Designing a minibinder against a molybdenum cofactor carrier

The surface covered by this binder lay on the molybdenum cofactor carrier from Synechococcales. It combined a hydrophobic patch, formed by a strand tryptophan and one face of a helix, with charged side chains and loops that offered backbone groups for hydrogen bonding.

Target sequence: MSTGIPLLVGAGPLPELRMREACTALADCWGLDLSHICEGESPLKLLSDSAAQQGLVRLSGDAARQRPEGGSWLDALADWRHPLLLLVAGEPDGSVAGSAAAYTALCHQLGAPLIGLVQIGAQWNRLQRRRDGLPWIGWIPAAGTPERELALNHLVQHLSQRTVTAAATGAATPRP

Starting minibinder: NEFERADRALPIMLKRFLEKGDEAGLAAYLSKQLGKFKKKAEESTDPEEKEQAEKLYEKLKKVFTKYILN

Co-folded model of the target and the binder:
């Protein structure tokens, strides 16, 4: 049921500023530090370092790209059983790009431990997300959206129920 | 007052949007109301007005969570 703190991964490369802004908002709401790793850096920088796994980490670039030393970041996450969240940019018409389904299927095929997908920006349409047939967990609205704090708190509540942090040891803490 | 009017309107508007199956319209209506009453709760200098805005804002959050987020 519970897992470690997930790596934040785009379902395909996301615009840097948009991804950074969304991940910062999530980290702030969850009360975790946020750090950054580029896809060109070794996965061992995160996966073999317990201290680096105490906060949220966002991976820039394409987690599915084959690396010169072999395998993708998704392969490494599968090998180490390290959980991830897929971030998906919402479209103005309420849809999401096919990369959401493609990367979900890829995670399942490789055995990468996918906690779920999170839509960033745009409008959240609950019925459309259910029709997608994907493991959606929540939504990070764009900055300035009136319901942003509510949606972030709702998302963090779900994430906190699925994860274990060092701050949570010793007592069960329902999360914010 | 406007808080009482908004409170009475909420179940009526919710029913109308749900009967039409208009989730996008309901989300837009609730978003506008959330923004309005959050701003009043944050900016009002009248303690009574602030409390009324906060109570309505909390109710609006529950409705949005139930019908849009969940």
């Amino acid at each position: 049921m519970s897992t470690g703190i997930p790596l934040l991964v785009g379902a395909g490369p996301l615009p840097e500023l948009r991804m950074r802004e969304a991940c910062t908002a999530l980290a702030d709401c969850w009360g975790l530090d946020l750090s950054h790793i580029c896809e060109g850096e070794s996965p061992l920088k995160l996966l073999s370092d317990s201290a680096a796994q105490q906060g949220l980490v966002r991976l820039s670039g394409d987690a599915a790209r084959q690396r010169p030393e072999g395998g993708s970041w998704l392969d490494a996450l599968a090998d180490w059983r390290h959980p991830l969240l897929l971030l998906v940019a919402g479209e103005p018409d309420g849809s999401v790009a096919g990369s959401a389904a493609a990367y979900t299927a890829l995670c399942h095929q490789l055995g990468a431990p996918l906690i779920g997908l999170v839509q960033i920006g745009a409008q959240w349409n609950r019925l459309q997300r259910r029709r997608d047939g994907l493991p959606w967990i929540g939504w990070i609205p764009a900055a300035g959206t009136p319901e942003r704090e509510l949606a972030l708190n709702h998302l963090v509540q779900h994430l906190s129920q699925r994860t274990v942090t060092a701050a949570a040891t010793g007592a069960a803490t329902p999360r914010p | 007052n406007e808080f009482e009017r908004a409170d009475r309107a909420l179940p009526i508007m919710l029913k109308r949007f749900l009967e039409k199956g208009d989730e996008a319209g309901l989300a837009a209506y609730l978003s506008k109301q959330l923004g309005k009453f959050k701003k009043k709760a944050e900016e009002s200098t009248d303690p009574e007005e602030k409390e009324q805005a906060e109570k309505l804002y909390e109710k609006l959050k529950k409705v949005f969570t139930k019908y849009i987020l969940n």

All structures and outcomes here were computed from a model, so they are plausible predictions that no measurement has confirmed.

The binder had 70 residues, and every residue named with a higher number belongs to the target. From the binder's third helix, Lys61, Phe64 and Leu69 covered the patch around target Trp139 and Leu150, while the backbone of the last few residues hydrogen-bonded to Trp124 and Arg126. The second helix contributed Glu23, Ser31 and Lys38. Each step mutated the working design, meaning the best one so far.

Step 1. Phe64Arg/Tyr67Ile/Ile68Met altered the third helix, where Phe64 had rested against target Trp139, Glu147 and Leu150, and the backbones of Tyr67 and Ile68 had bonded to Arg126 and Trp124, respectively. The variant ranked far worse and was dropped. It could not be placed reliably on the target. Putting a charge on the hydrophobic patch was a plausible cause, though no mutation was isolated.

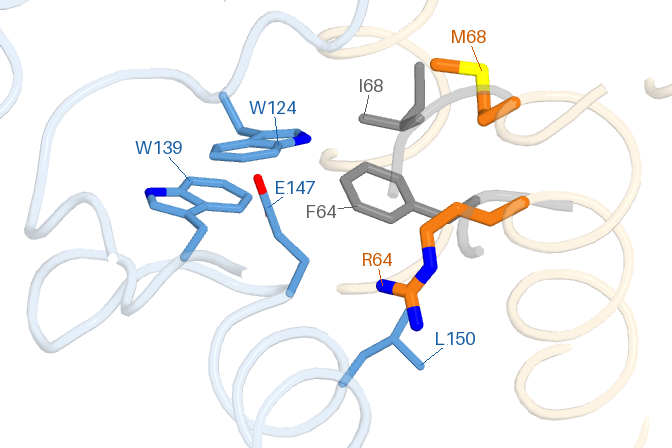
Phe64Arg and Ile68Met overlaid on the earlier pose near Trp124, Trp139, Glu147 and Leu150, with old side chains gray, new ones orange and target residues blue. These views use one predicted model apiece and draw its polar contacts as dashes; the text goes by what most predictions agree on, which may be fewer bonds.

Step 2. Lys36Tyr/Val63Ala/Phe64Tyr added a hydroxyl to the same phenyl ring and replaced two residues without steady target contacts. Predicted affinity decreased sharply, and no dependable binding mode emerged. The hydroxyl may have been costly to bury, or the other mutations may have disturbed the binder's own helices.

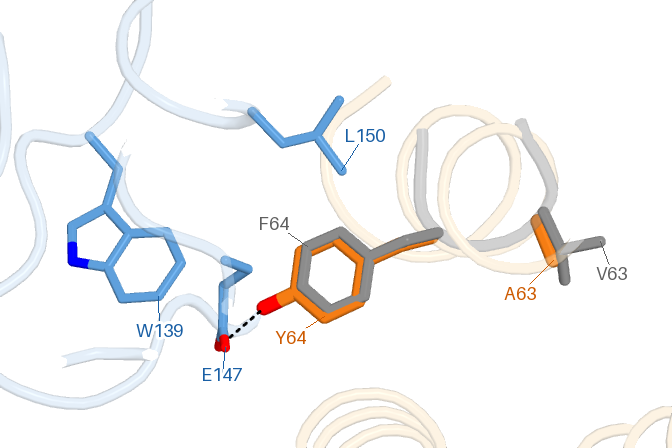
Phe64Tyr and Val63Ala with target Trp139, Glu147 and Leu150.

Step 3. Glu23Asn shortened and neutralized a second-helix residue that had packed against target Asn125 and Arg126 and hydrogen-bonded to the Arg126 backbone. It ranked about the same and was not kept. Asn23 only grazed Trp124 and Asn125, and binder Asn70 lost its backbone bond to Arg126, suggesting that these interactions were dispensable in this design.

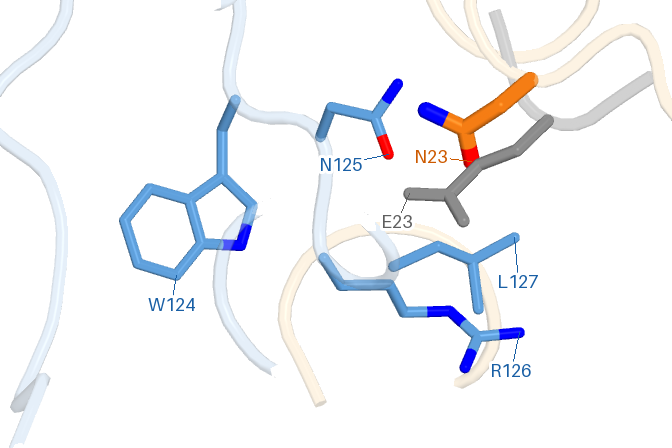
Glu23Asn beside target Trp124, Asn125, Arg126 and Leu127.

Step 4. Glu23Tyr put an aromatic ring at the same site beside Asn125 and Arg126. Predicted affinity was essentially unchanged, so glutamate stayed. The tyrosine lay against Arg126 and Leu127, and this packing perhaps offset the missing hydrogen bond.

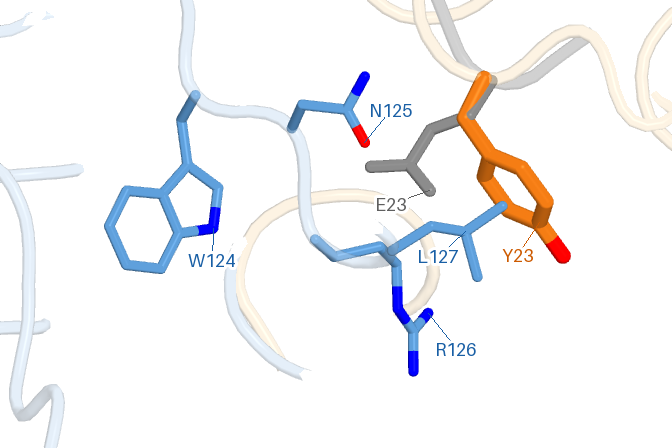
Glu23Tyr beside target residues Trp124 to Leu127.

Step 5. Lys61Leu replaced the third-helix lysine that had leaned on target Leu150. The variant was predicted to bind far more weakly, with no trustworthy pose. A hydrophobic neighbor did not make leucine a good substitute here. Lysine's reach, flexibility or charge may have mattered, but the contacts did not reveal which.

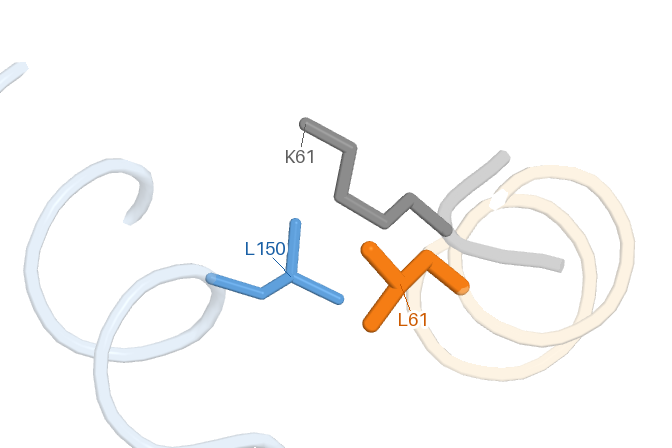
Lys61Leu next to target Leu150.

Step 6. Ala27Gln/Ser31Arg/Tyr67Glu changed an alanine that had brushed target Gln123, a serine hydrogen-bonded to Glu147, and the tyrosine whose backbone had bonded to Arg126. The combination ranked worse and was set aside. Gln27 packed against Gln123 and bonded to the Trp124 backbone, and Arg31 met Pro146 and formed a salt bridge with Glu147. Glu67, however, scarcely reached Arg126, a loss that may have outweighed the added contacts.

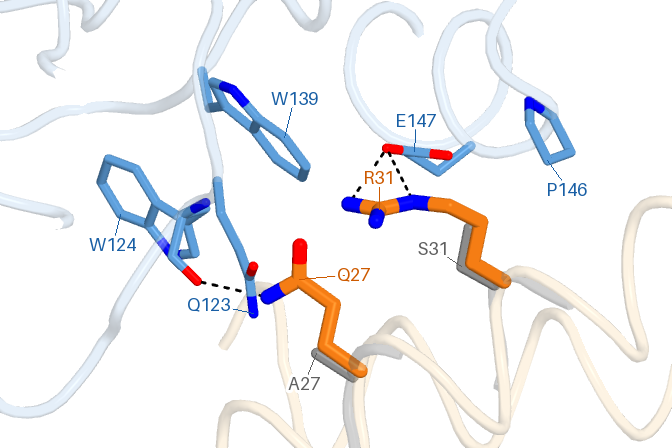
Ser31Arg and Ala27Gln with target Gln123, Trp124, Pro146 and Glu147.

Step 7. Leu34Lys/Leu69Arg/Asn70His affected both contacting helices and the final residue. Leu34 had lightly touched target Glu147, Leu69 had nestled among Trp139, Leu150, Ala151 and His154, and Asn70 had bonded to Arg126 and His154. The set was expected to reduce affinity greatly, and gave no reliable complex. Arginine in the largely nonpolar site of Leu69 was the likeliest culprit, although the others could have contributed.

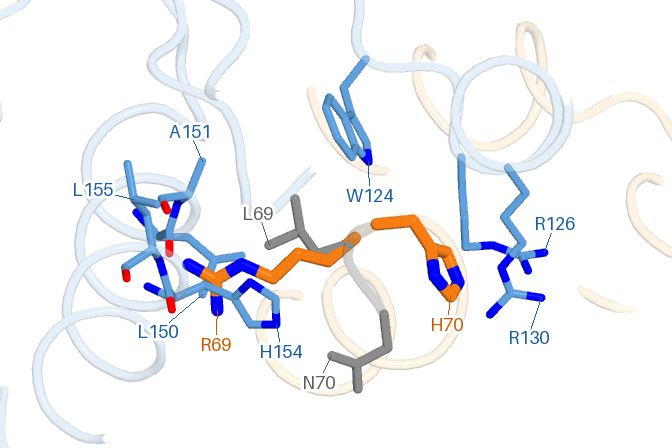
Leu69Arg and Asn70His overlaid on the earlier pose near target Arg126, Leu150, Ala151 and His154.

Step 8. Lys38Met removed a second-helix charge that had formed a salt bridge with target Glu149. Predicted affinity increased, and this became the working design. Met38 made only glancing contact with Pro146, too little to explain the gain clearly. Exposed salt bridges often contribute little because water competes for both partners, so an uncharged chain may have suited this edge better.

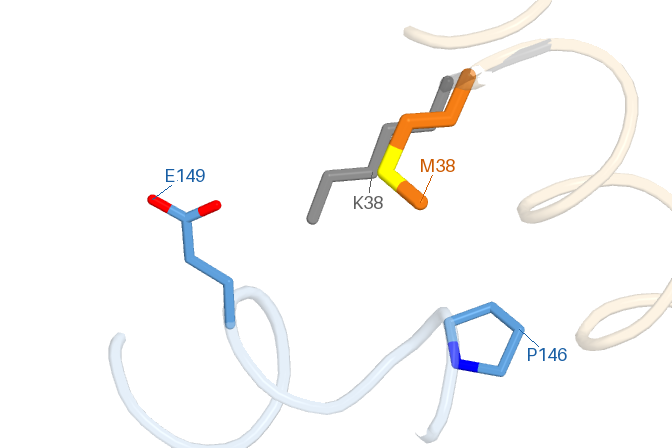
Lys38Met with target Pro146 and Glu149.

Step 9. Glu23Asn was tried again, now alongside Met38. Here Glu23 had packed against Asn125 and Arg126 and bonded to the backbones of both Arg126 and Leu127. The mutation was predicted to diminish binding and was rejected. Asn23 again just skimmed Trp124 and Asn125, and the cost may have exceeded that in step 3 because glutamate had been better anchored.

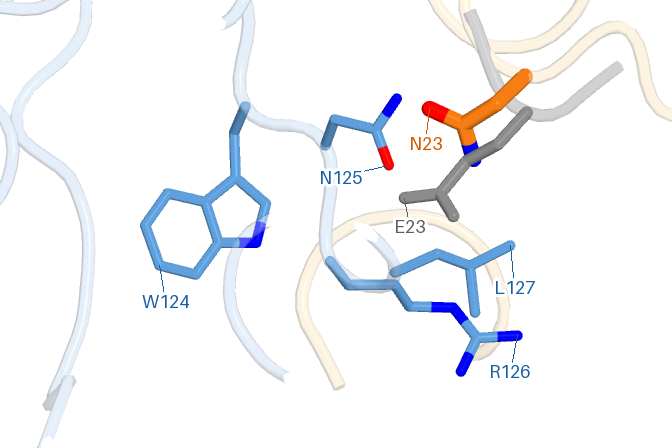
Glu23Asn with the target segment from Trp124 to Leu127.

Step 10. Leu69His placed a polar ring where leucine had met target Trp139, Leu150, Ala151 and His154. Predicted affinity decreased steeply, and the binder's position became uncertain. This single mutation showed how sensitive position 69 was, probably because the site favored leucine's nonpolar surface and branched shape.

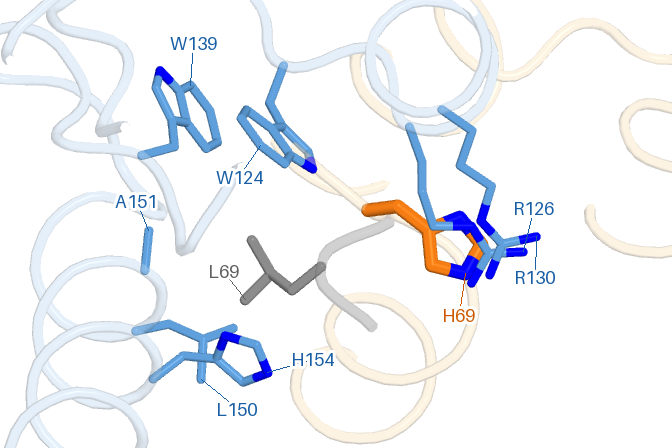
Leu69His overlaid on the earlier pose among target Trp139, Leu150, Ala151 and His154.

Step 11. Glu23Asn/Ala27Gln/Lys39Glu reworked the second helix, where Glu23 had engaged target Asn125 to Leu127, Ala27 had grazed Gln123, and Lys39 had no regular partner. The variant was predicted to bind more tightly, and all three mutations were carried forward. Asn23 and Gln27 both bonded to the Trp124 backbone, packing against Asn125 and Gln123, respectively. Binder Leu34 also settled against Glu147, and Met38 against Pro146. The helix may have seated better as a whole, since neither Asn23 nor Gln27 had brought a gain in earlier settings.

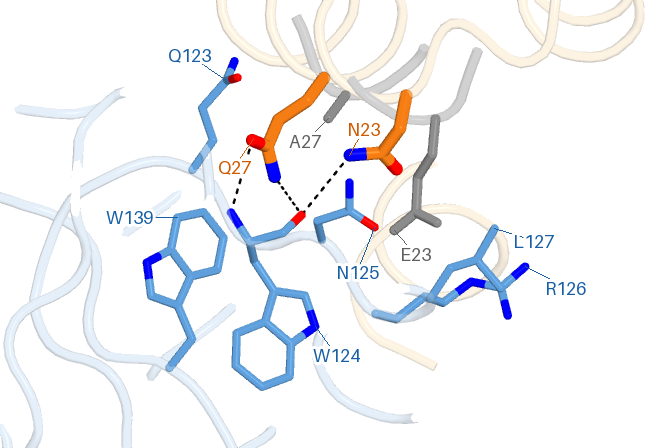
Glu23Asn and Ala27Gln with target Gln123, Trp124, Asn125 and Arg126.

Step 12. Ala24Leu enlarged a second-helix residue whose backbone had bonded to target Gln123. The ranking hardly moved, so alanine remained. Leu24 kept that bond and added packing against Gln123 and Asn125, but binder Asn23 lost its hold on Trp124 and Asn125. One set of contacts apparently replaced another.

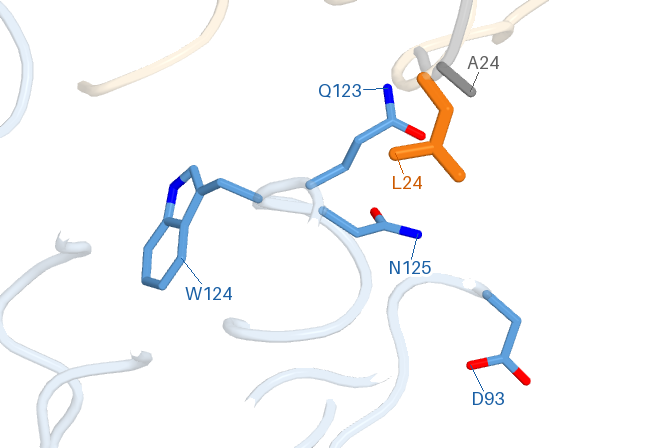
Ala24Leu with target Asp93, Gln123, Trp124 and Asn125.

Step 13. Gly35Trp/Met38Phe/Leu69Trp introduced large aromatic groups. Gly35 had brushed target Pro146, Met38 had rested on it, and Leu69 had occupied the site between Trp139 and His154. The design ranked far worse and lacked a credible pose. Crowding at position 69 would fit a need for leucine's shape, but bulk near Pro146 could also have been responsible.

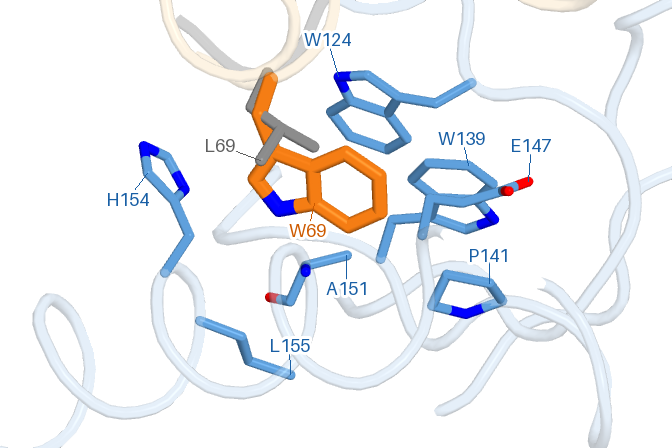
Leu69Trp overlaid on the earlier pose near target Trp139, Ala151 and His154.

Step 14. Tyr57Leu changed a third-helix residue with no persistent target contact. It was expected to enhance affinity and joined the working design. Leu57 had no steady partner on the target either, so the contacts did not explain the gain. An effect on the binder's own helix stability or packing was possible.

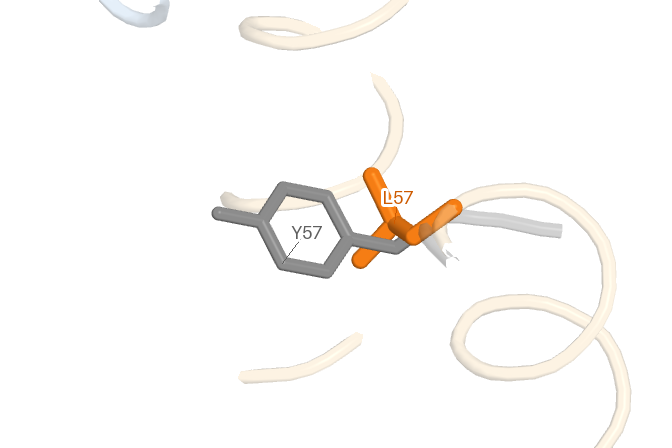
Tyr57Leu, with no target residue close enough to be drawn.

Step 15. Ala24Ser/Gln27Ser/Lys61Val altered the alanine bonded through its backbone to target Gln123, the glutamine engaging Gln123 and Trp124, and the lysine on Leu150. Together they were predicted to diminish binding severely, leaving no well-defined complex. As in step 5, a shorter, branched, uncharged residue at position 61 may have been at fault, though serine probably also lacked the reach of Gln27.

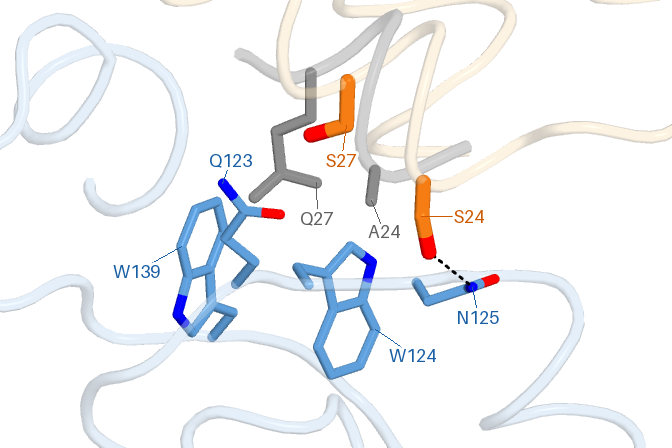
Gln27Ser and Ala24Ser with target Gln123, Trp124, Asn125 and Trp139.

Step 16. Asn23Glu/Gln27Arg/Ile68Phe replaced the asparagine against target Asn125, the glutamine at Gln123 and Trp124, and the isoleucine whose backbone had bonded to Trp124. Predicted affinity decreased greatly, and the variant was discarded. Arg27 preserved the glutamine's contacts, but Glu23 found no stable partner, Phe68 only grazed Trp124 and Arg126, and binder Phe64 came away from Trp139. The larger ring at position 68 may have displaced the helix end, although it was not tested alone.

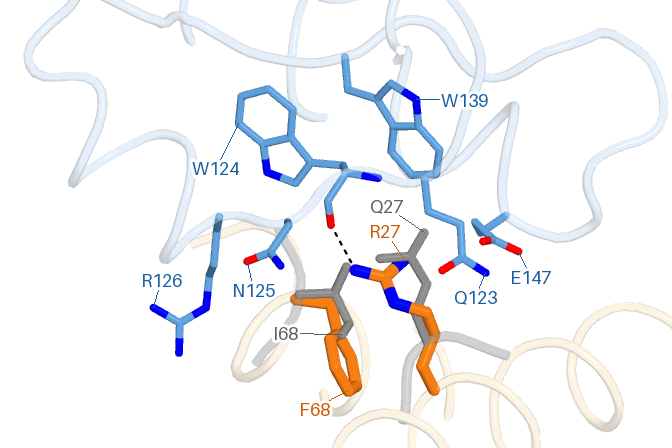
Gln27Arg and Ile68Phe with target Gln123, Trp124, Arg126 and Trp139.

The best design overall came from step 14 and carried Glu23Asn/Ala27Gln/Lys38Met/Lys39Glu/Tyr57Leu. It ranked far better than the start, and its interface was predicted with confidence.

Final sequence: NEFERADRALPIMLKRFLEKGDNAGLQAYLSKQLGKFMEKAEESTDPEEKEQAEKLLEKLKKVFTKYILN

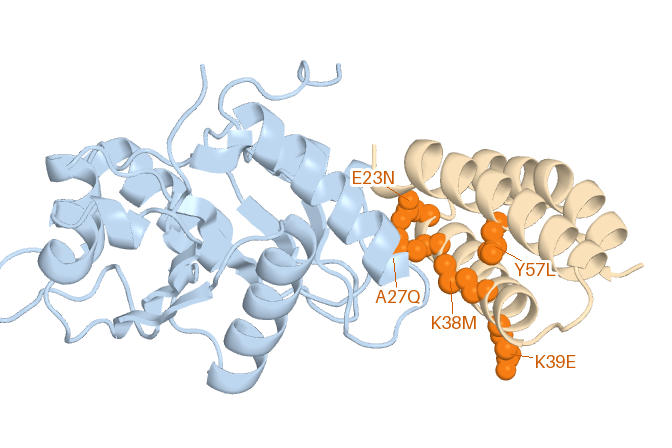
The whole final complex, with the target pale blue, the binder pale orange and side chains that differ from the start as orange spheres.

For this target, the predictions favored keeping Lys61, Phe64 and Leu69 over the patch around Trp139 and Leu150: a long, flexible charged chain, a plain aromatic ring and a medium-sized aliphatic group. Single mutations argued against leucine at position 61 and histidine at 69. The case against arginine or tyrosine at 64, and arginine or tryptophan at 69, rested on combined mutations. So did the case for preserving Tyr67, Ile68 and Asn70, whose backbones bonded to target Trp124 and Arg126.

Along the second helix, the predictions favored uncharged contacts. These were the amides of Asn23 and Gln27, introduced together with Glu39, at the target loop from Gln123 to Asn125, the retained Ser31 and Leu34 at Glu147, and methionine rather than lysine beside Pro146. Leucine was preferred to tyrosine at position 57, outside the interface. Extra bulk and salt bridges were unreliable routes to higher predicted affinity, and every gain left the contacting residues of the third helix unchanged.